Side chains at the interface of a minibinder and an ArsR-type protein

The surface that the binder covers has three parts: the target's N-terminal loop, one face of a helix carrying polar and basic side chains, and a short stretch of strands and connecting loop. The target is a bacterial HTH arsR-type domain-containing protein, and the binder is a helical minibinder of 92 residues.

Target sequence: MPRELTHPDLEAVTLAKVLSALGDPVRLHVMNIIADGNEHTRQDFNVQLAQSTFSHHIKVLRDAGLLLQRMEGTRCYVSLRDEARDRFAAVLDSVLATDRAERVK

Starting binder sequence: PTIEEILYEVMYEIGDELVFEYIDALLEFIQEAYAEGVDPDDEEEIERRYDRLARELVRMDEELRDDPRVRRRFRRNFIEAVREVLRRARAQ

This is the structural model for those sequences.
């Protein structure tokens, strides 16, 4: 297996796919954490989910071109994909800021 | 080597990206089976355990839900990984 999983070509990713991927509270939480531009591991997300359910959320975000997953030995690191930040900046900034504002209330 | 290290070696050999995407679930599955003394040759027990996990995976994941060829390949490779990791872990 490759050390990195297959990530989609962002030219093939539609806005509808991105919005669909953001349409879940767990996935919004993940995106708000990786929006800092750093690499993160599962422990950083503090989610109480079955491993299969969390892995599925990560797969949905990766398939939408938003999340980069990098393997180093047995460690899995996730981050916001730079090309996705560049292409979908307006959408991500607005959606994630709105999500943060809702949680503060 | 740890069960996790053996699993990564086995996954490199099997080469199934979809199974690898669920590697944390696979690791948990194997660790439970190992702790409970499941024999890698007890195919019925391994299949029973897989079937319980798979019900949720198949509902949740559109590739597994919508394509029986993908679902059959995933099952085959997931179970192969389980059996091979259990064999190697017990041999050390």
């Amino acid at each position: 297996m490759p050390r990195e999983l297959t990530h989609p070509d962002l030219e093939a990713v539609t806005l509808a796919k991105v919005l669909s991927a953001l349409g879940d509270p767990v996935r919004l939480h993940v995106m708000n954490i990786i929006a800092d531009g750093n690499e993160h591991t599962r422990q950083d997300f503090n989610v109480q989910l079955a491993q299969s359910t969390f892995s599925h959320h990560i797969k949905v975000l990766r398939d939408a071109g938003l999340l980069l997953q990098r393997m180093e030995g047995t460690r899995c690191y996730v981050s916001l994909r730079d090309e996705a930040r560049d292409r979908f900046a307006a959408v991500l900034d607005s959606v994630l800021a709105t999500d943060r504002a809702e949680r503060v209330k | 080597p740890t069960i996790e290290e053996i699993l990564y070696e086995v996954m490199y050999e099997i080469g199934d990206e979809l199974v690898f995407e669920y590697i944390d679930a696979l690791l948990e599955f194997i660790q439970e089976a190992y702790a409970e003394g499941v024999d890698p040759d007890d195919e019925e027990e391994i299949e029973r355990r897989y079937d319980r996990l798979a019900r949720e995976l198949v509902r949740m994941d559109e590739e597994l839900r919508d394509d029986p060829r993908v679902r059959r390949r995933f099952r085959r490779n997931f179970i192969e990984a389980v059996r091979e990791v259990l064999r190697r872990a017990r041999a050390q």

All structures and effects on binding are computed, and none has been tested by experiment. Each step makes one or two changes to the running best, which at first is the starting binder.

The D16L+Y22R variant is predicted to lose a great deal of affinity. In the binder's second helix, Tyr22 lies against target Ser52, Ser55, His56 and Lys59 and hydrogen bonds to His56, while the binder's loop residue Asp16 only grazes target Met1. The variant cannot be placed reliably on the target. Trading a ring for a positive charge beside Lys59 is a plausible cause, though the two changes are not separated.

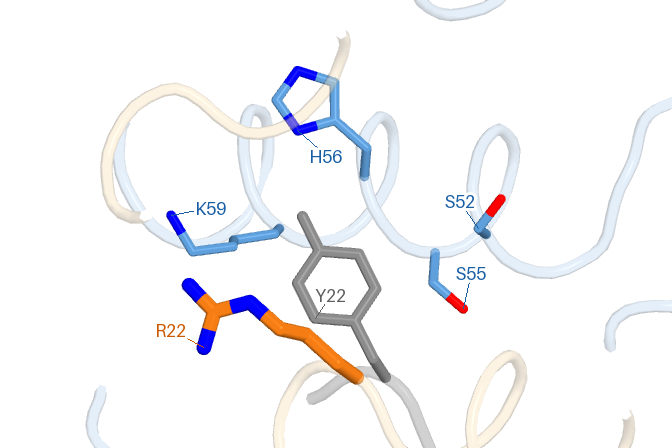
Y22R is overlaid on the earlier pose, with the old side chain gray, the new one orange, and target Ser52, Ser55, His56 and Lys59 blue. These views use one predicted model apiece and draw its polar contacts as dashes; the text goes by what most predictions agree on, which may be fewer bonds.

Should E5D+E56I be adopted, the target is expected to be held far more weakly. Binder Glu5 and Glu56 only brush target Thr74 and Thr53, respectively, and the variant has no dependable binding mode. Such marginal contacts do not explain so large a loss.

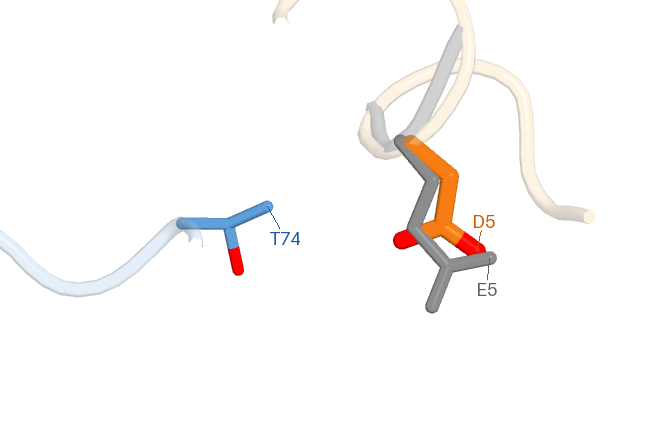
E5D is overlaid on the earlier pose beside target Thr74.

With E28N, the binder's predicted affinity falls. Glu28, in its second helix, rests against target Gln51, and with asparagine the placement becomes uncertain. The shorter side chain may reach Gln51 poorly, and asparagine is generally less favorable in a helix.

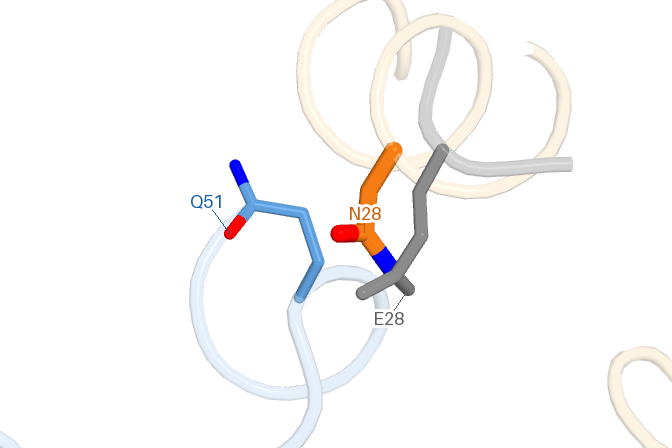
E28N is shown with target Gln51.

Modelling places E4K+A25K far below the running best. Binder Glu4 contacts target Thr74, and binder Ala25 sits against target Gln51 and Ser52. No convincing complex emerges with the two lysines. One reverses a charge and the other puts a long chain where a methyl group fitted, so either could be responsible.

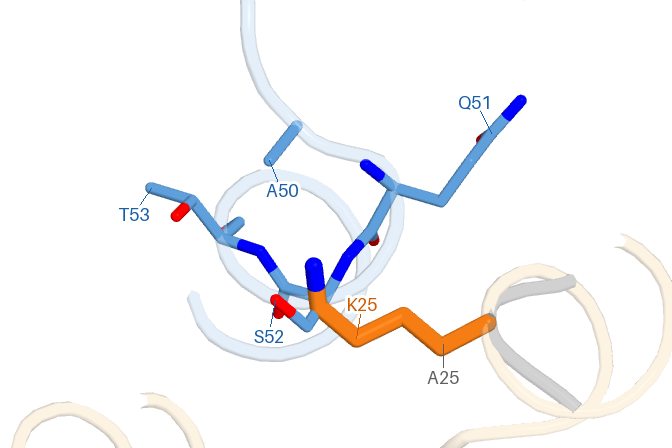
A25K is overlaid on the earlier pose near target Ala50, Gln51, Ser52 and Thr53.

The M11V variant is expected to bind about as well as the running best. Met11, in the binder's first helix, hardly reaches target Met1, and valine makes no lasting contact. Binder Glu17 and Leu57 also lose their packing against target Thr6 and Ser52, apparently at little cost. The change is not kept.

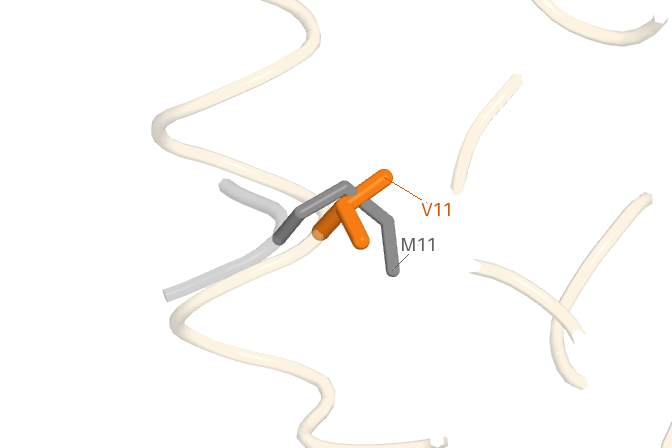
M11V is shown with no target residue close enough to draw.

The G15V+M60Q variant loses much of its predicted affinity. Met60, in the binder's third helix, covers target Ser52, Thr53 and His56, and its backbone hydrogen bonds to His56. Binder Gly15 just skims target Met1. The variant's position is unresolved: polar glutamine may replace methionine's packing poorly, or valine may strain the loop that glycine occupies.

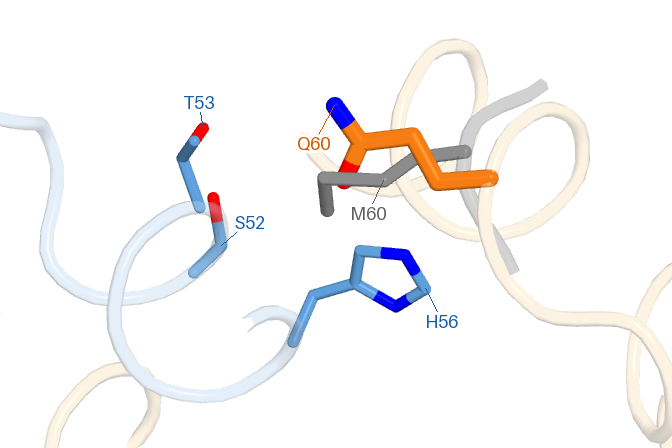
M60Q is shown with target Ser52, Thr53 and His56.

Should E62W be adopted, a much weaker hold on the target is predicted. Glu62, in the binder's fourth helix, has no persistent target contact, and the tryptophan variant yields no trustworthy arrangement. The contacts leave this result unexplained.

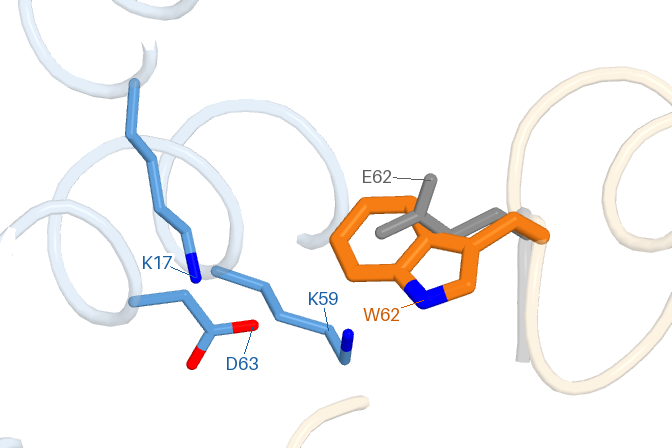
E62W is shown with target Lys17, Lys59 and Asp63.

When the binder is modified through Y8D, its computed affinity rises sharply. Tyr8, in the first helix, lies against target Met71 and Thr74 and hydrogen bonds to the Thr74 backbone. Aspartate exchanges these for a salt bridge with target Arg3 and contact with target Gly73. Nearby, binder Glu4 gains a hydrogen bond to Thr74, binder Leu7 settles against the same threonine, and binder Phe20 meets Arg3. A short acid probably suits this spot because it pairs with the arginine while letting its neighbors close in. Y8D is carried forward.

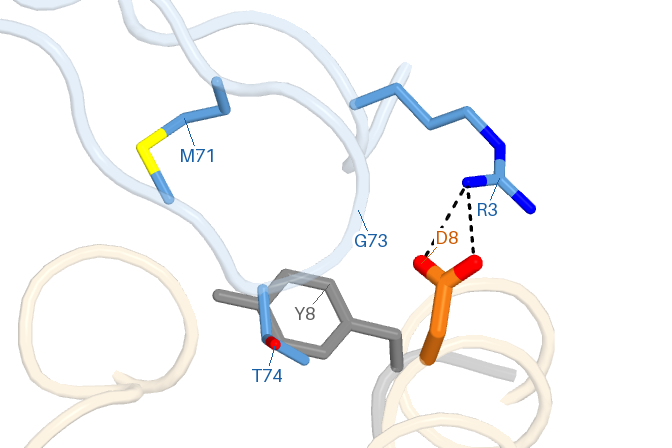
Y8D is shown with target Arg3, Met71, Gly73 and Thr74.

The Y22I variant is expected to bind far less avidly than the new running best. Binder Tyr22 now spans target Ser55, His56 and Lys59, still hydrogen bonded to His56, whereas isoleucine leaves the complex ill defined. Hydrophobic character alone seems unable to replace the long, flat ring.

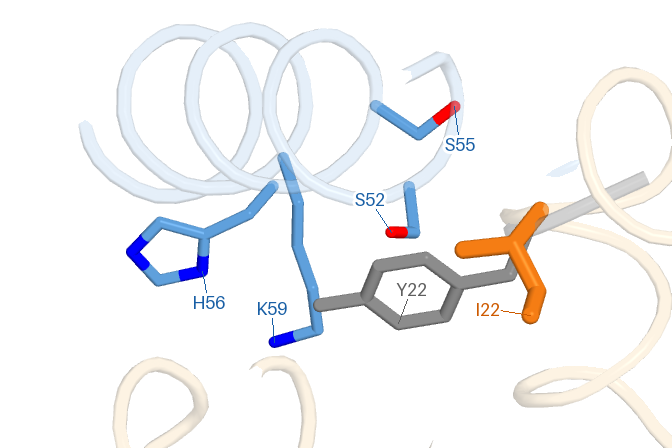
Y22I is shown with target Ser52, Ser55, His56 and Lys59.

The Y22S variant suffers a large loss of predicted affinity. Serine retains a hydroxyl but is probably too short to cover the target helix as tyrosine does, and no reliable placement is found.

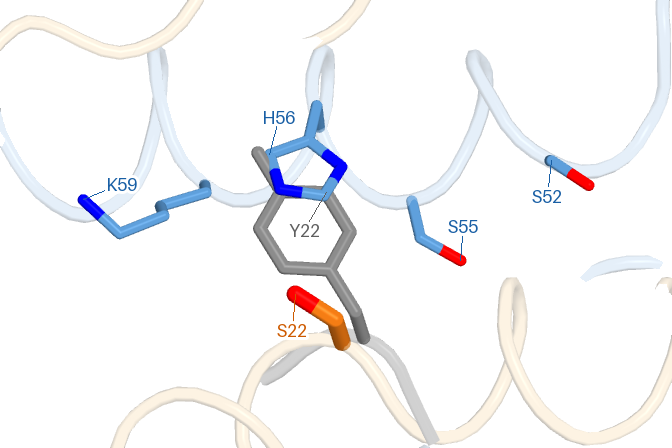
Y22S appears beside target Ser52, Ser55, His56 and Lys59.

Should Y22Q be adopted, the target is predicted to be held far more loosely. Glutamine touches only target Ser52, giving up tyrosine's contacts with Ser55, His56 and Lys59, and binder Leu18 also leaves Lys59. A new salt bridge from binder Glu21 to Lys59 and contact between binder Leu57 and Ser52 do not compensate. Together, these replacements suggest that the breadth of the ring matters.

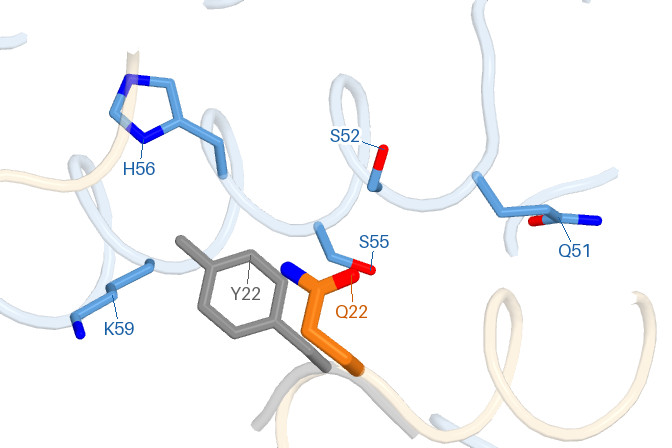
Y22Q is shown with target Gln51, Ser52, Ser55, His56 and Lys59.

With A25Y, modelled affinity falls steeply. Binder Ala25 fits against target Gln51 and Ser52, and the tyrosine variant cannot be positioned with confidence. The two helices probably approach too closely here for a large side chain, which would also fit the earlier pair containing A25K.

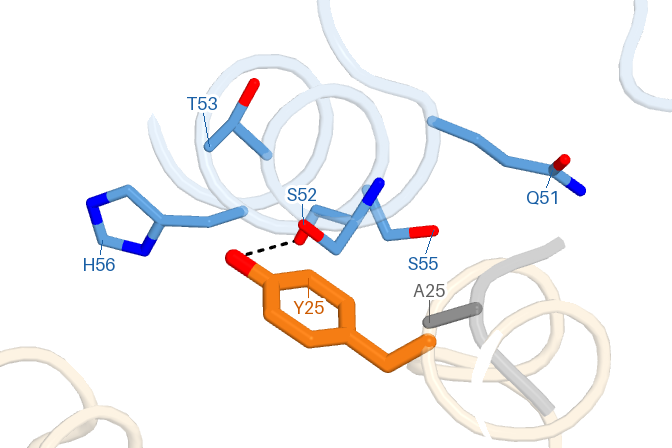
A25Y is shown with target Gln51, Ser52, Thr53, Ser55 and His56.

The prediction for E21Y places it far below the running best. Glu21, in the binder's second helix, contacts target Leu5, Lys59 and Arg62 and forms a salt bridge with Arg62. Tyrosine keeps all three neighbors but replaces the bridge with a hydrogen bond, and binder Glu17 stops packing against target Thr6. From this step alone, either lost charge or added bulk could be the cause.

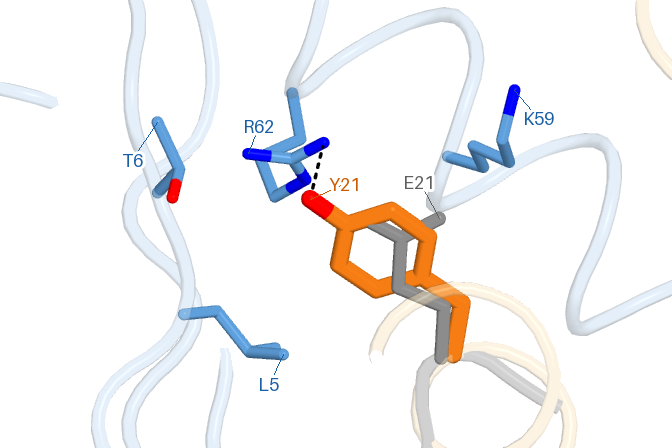
E21Y is shown with target Leu5, Thr6, Lys59 and Arg62.

The D8K variant is predicted to bind less avidly than the running best. Lysine still touches target Gly73, but the salt bridge with target Arg3 disappears, as does the packing of binder Glu17 and Leu18 against target Thr6 and Lys59. The reversal supports the inference that negative charge is useful at binder position 8.

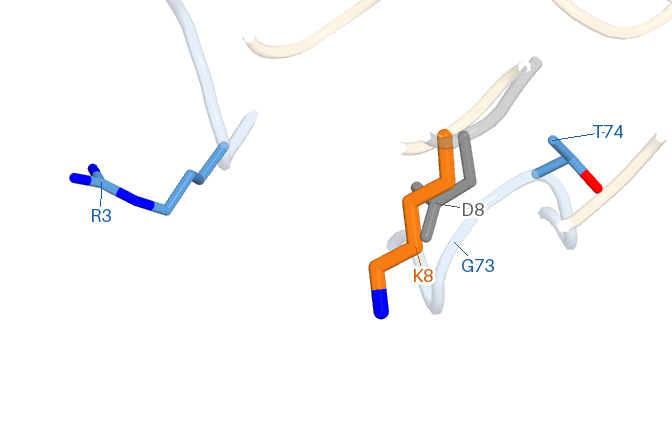
D8K is shown with target Arg3, Gly73 and Thr74.

The Y12E+M60F variant is predicted to lose affinity heavily. Binder Tyr12 scarcely meets target Arg3, whereas glutamate forms a salt bridge with it, contacts target Met1 and hydrogen bonds to the Met1 backbone. Binder Phe60 retains methionine's contacts with target Thr53 and His56, while binder Asp8 loses touch with target Gly73. The contacts do not account for the loss, although the rigid ring may fit less well than flexible methionine.

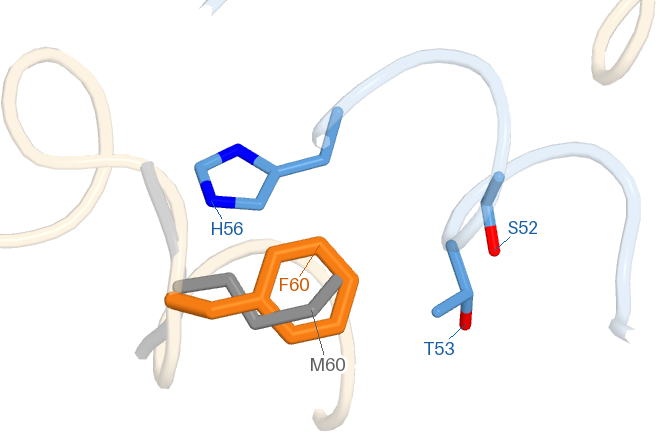
M60F is shown with target Ser52, Thr53 and His56.

Should F20Y+D24G be adopted, the target is expected to be held more tightly. Binder Tyr20 keeps phenylalanine's contacts with target Arg3, Leu5 and Met71 and adds a hydrogen bond to the backbone of target Gly73. Glycine at binder position 24 gives up most of aspartate's contact with target Gln51. The added hydroxyl is an attractive explanation, but neither change is tested alone. Binder Tyr22 and Met60 both lose their hydrogen bonds to target His56, which suggests that Tyr22 matters mainly for packing. Both changes are carried forward.

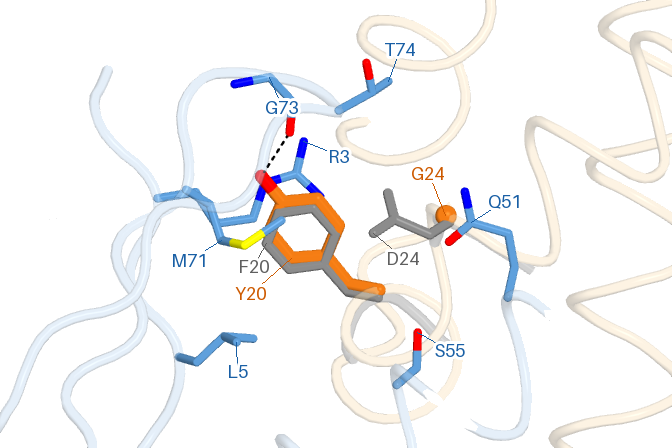
F20Y+D24G is shown with target Arg3, Leu5, Gln51, Ser55, Met71, Gly73 and Thr74.

When the binder is modified through E21T, its predicted affinity rises. Threonine gives up target Leu5 and the salt bridge with target Arg62, but hydrogen bonds to that arginine and stays against target Lys59. Binder Tyr22 and Met60 now reach target Ser52, and the Met60 backbone regains its hydrogen bond to target His56. The smaller side chain may let the helices seat better. Since the charge is dispensable here, bulk becomes the likelier problem with E21Y. E21T joins the running best.

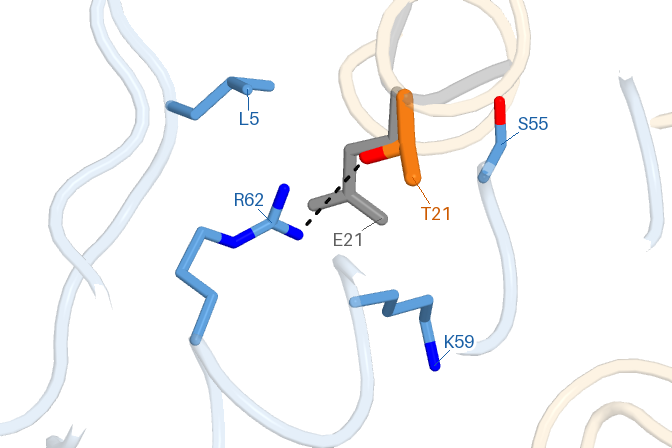
E21T is shown with target Leu5, Ser55, Lys59 and Arg62.

Modelling puts E4D level with the running best. Binder Glu4 touches and hydrogen bonds to target Thr74 and forms a salt bridge with target Arg75. Aspartate preserves only the Thr74 interactions, so the bridge seems to add little. Glutamate stays.

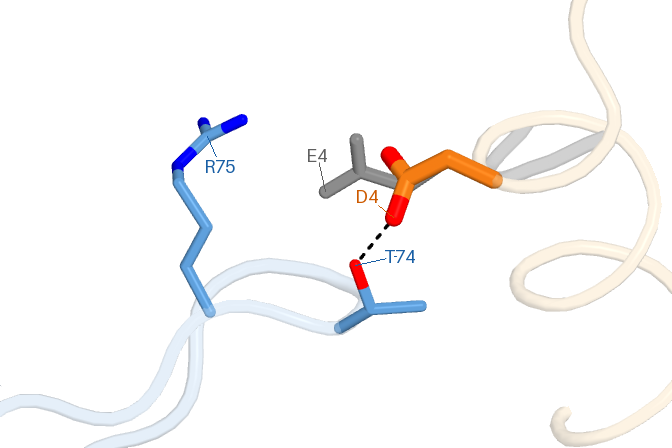
E4D is shown with target Thr74 and Arg75.

The Y12E+G24P variant is expected to bind about as well as the running best. At binder position 12, packing against target Arg3 becomes a salt bridge, and proline at 24 makes fuller contact with target Gln51 than glycine does. The changes may each be neutral or may cancel, since proline can strain a helix. Neither is kept.

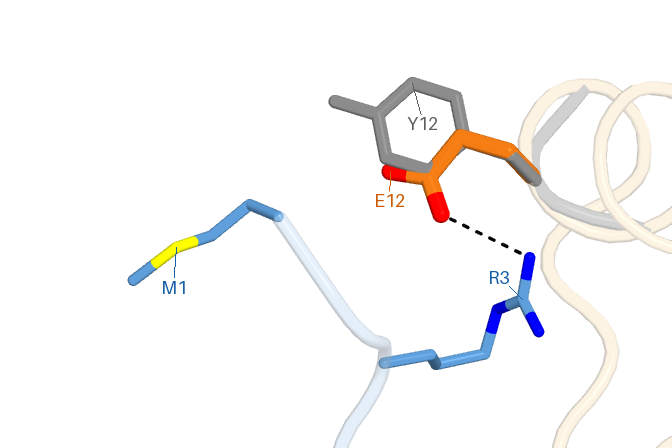
Y12E is shown with target Met1 and Arg3.

The best design overall is Y8D+F20Y+E21T+D24G, which has a confidently modelled interface and is predicted to bind far better than the starting binder.

Final binder sequence: PTIEEILDEVMYEIGDELVYTYIGALLEFIQEAYAEGVDPDDEEEIERRYDRLARELVRMDEELRDDPRVRRRFRRNFIEAVREVLRRARAQ

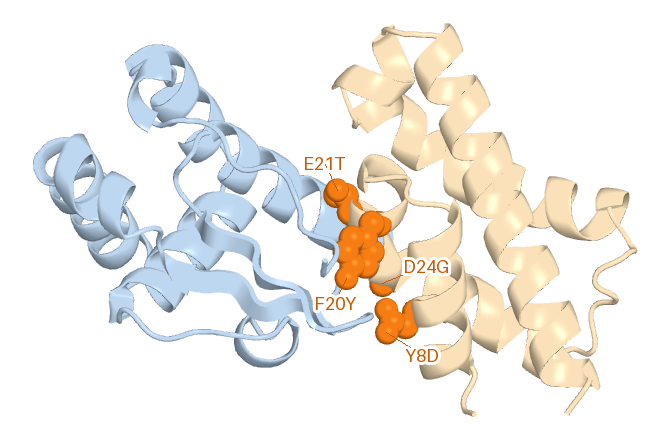
The whole final complex is shown with the target pale blue, the binder pale orange, and side chains that differ from the start as orange spheres.

Against the target's N-terminal loop and strand region, the predictions favor a short acid at binder position 8 to pair with target Arg3. They also favor a ring at 20 across target Arg3, Leu5 and Met71, with tyrosine preferred when accompanied by glycine at 24. Either acid serves at binder position 4 beside target Thr74, and binder Glu17, never varied, hydrogen bonds to target Thr6.

Along the target helix, they favor small, polar threonine at binder position 21, tyrosine at 22, alanine at 25 and glutamate at 28. Methionine at 60 also looks worth keeping, though that evidence comes only from paired changes, and the unvaried binder residues Asp61 and Glu63 pair with target Lys59. The predictions argue against bulk at 21 or 25, removal of the ring at 22, a positive charge at 8 and tryptophan at binder position 62. On this surface, a close fit appears to count for more than simply adding salt bridges.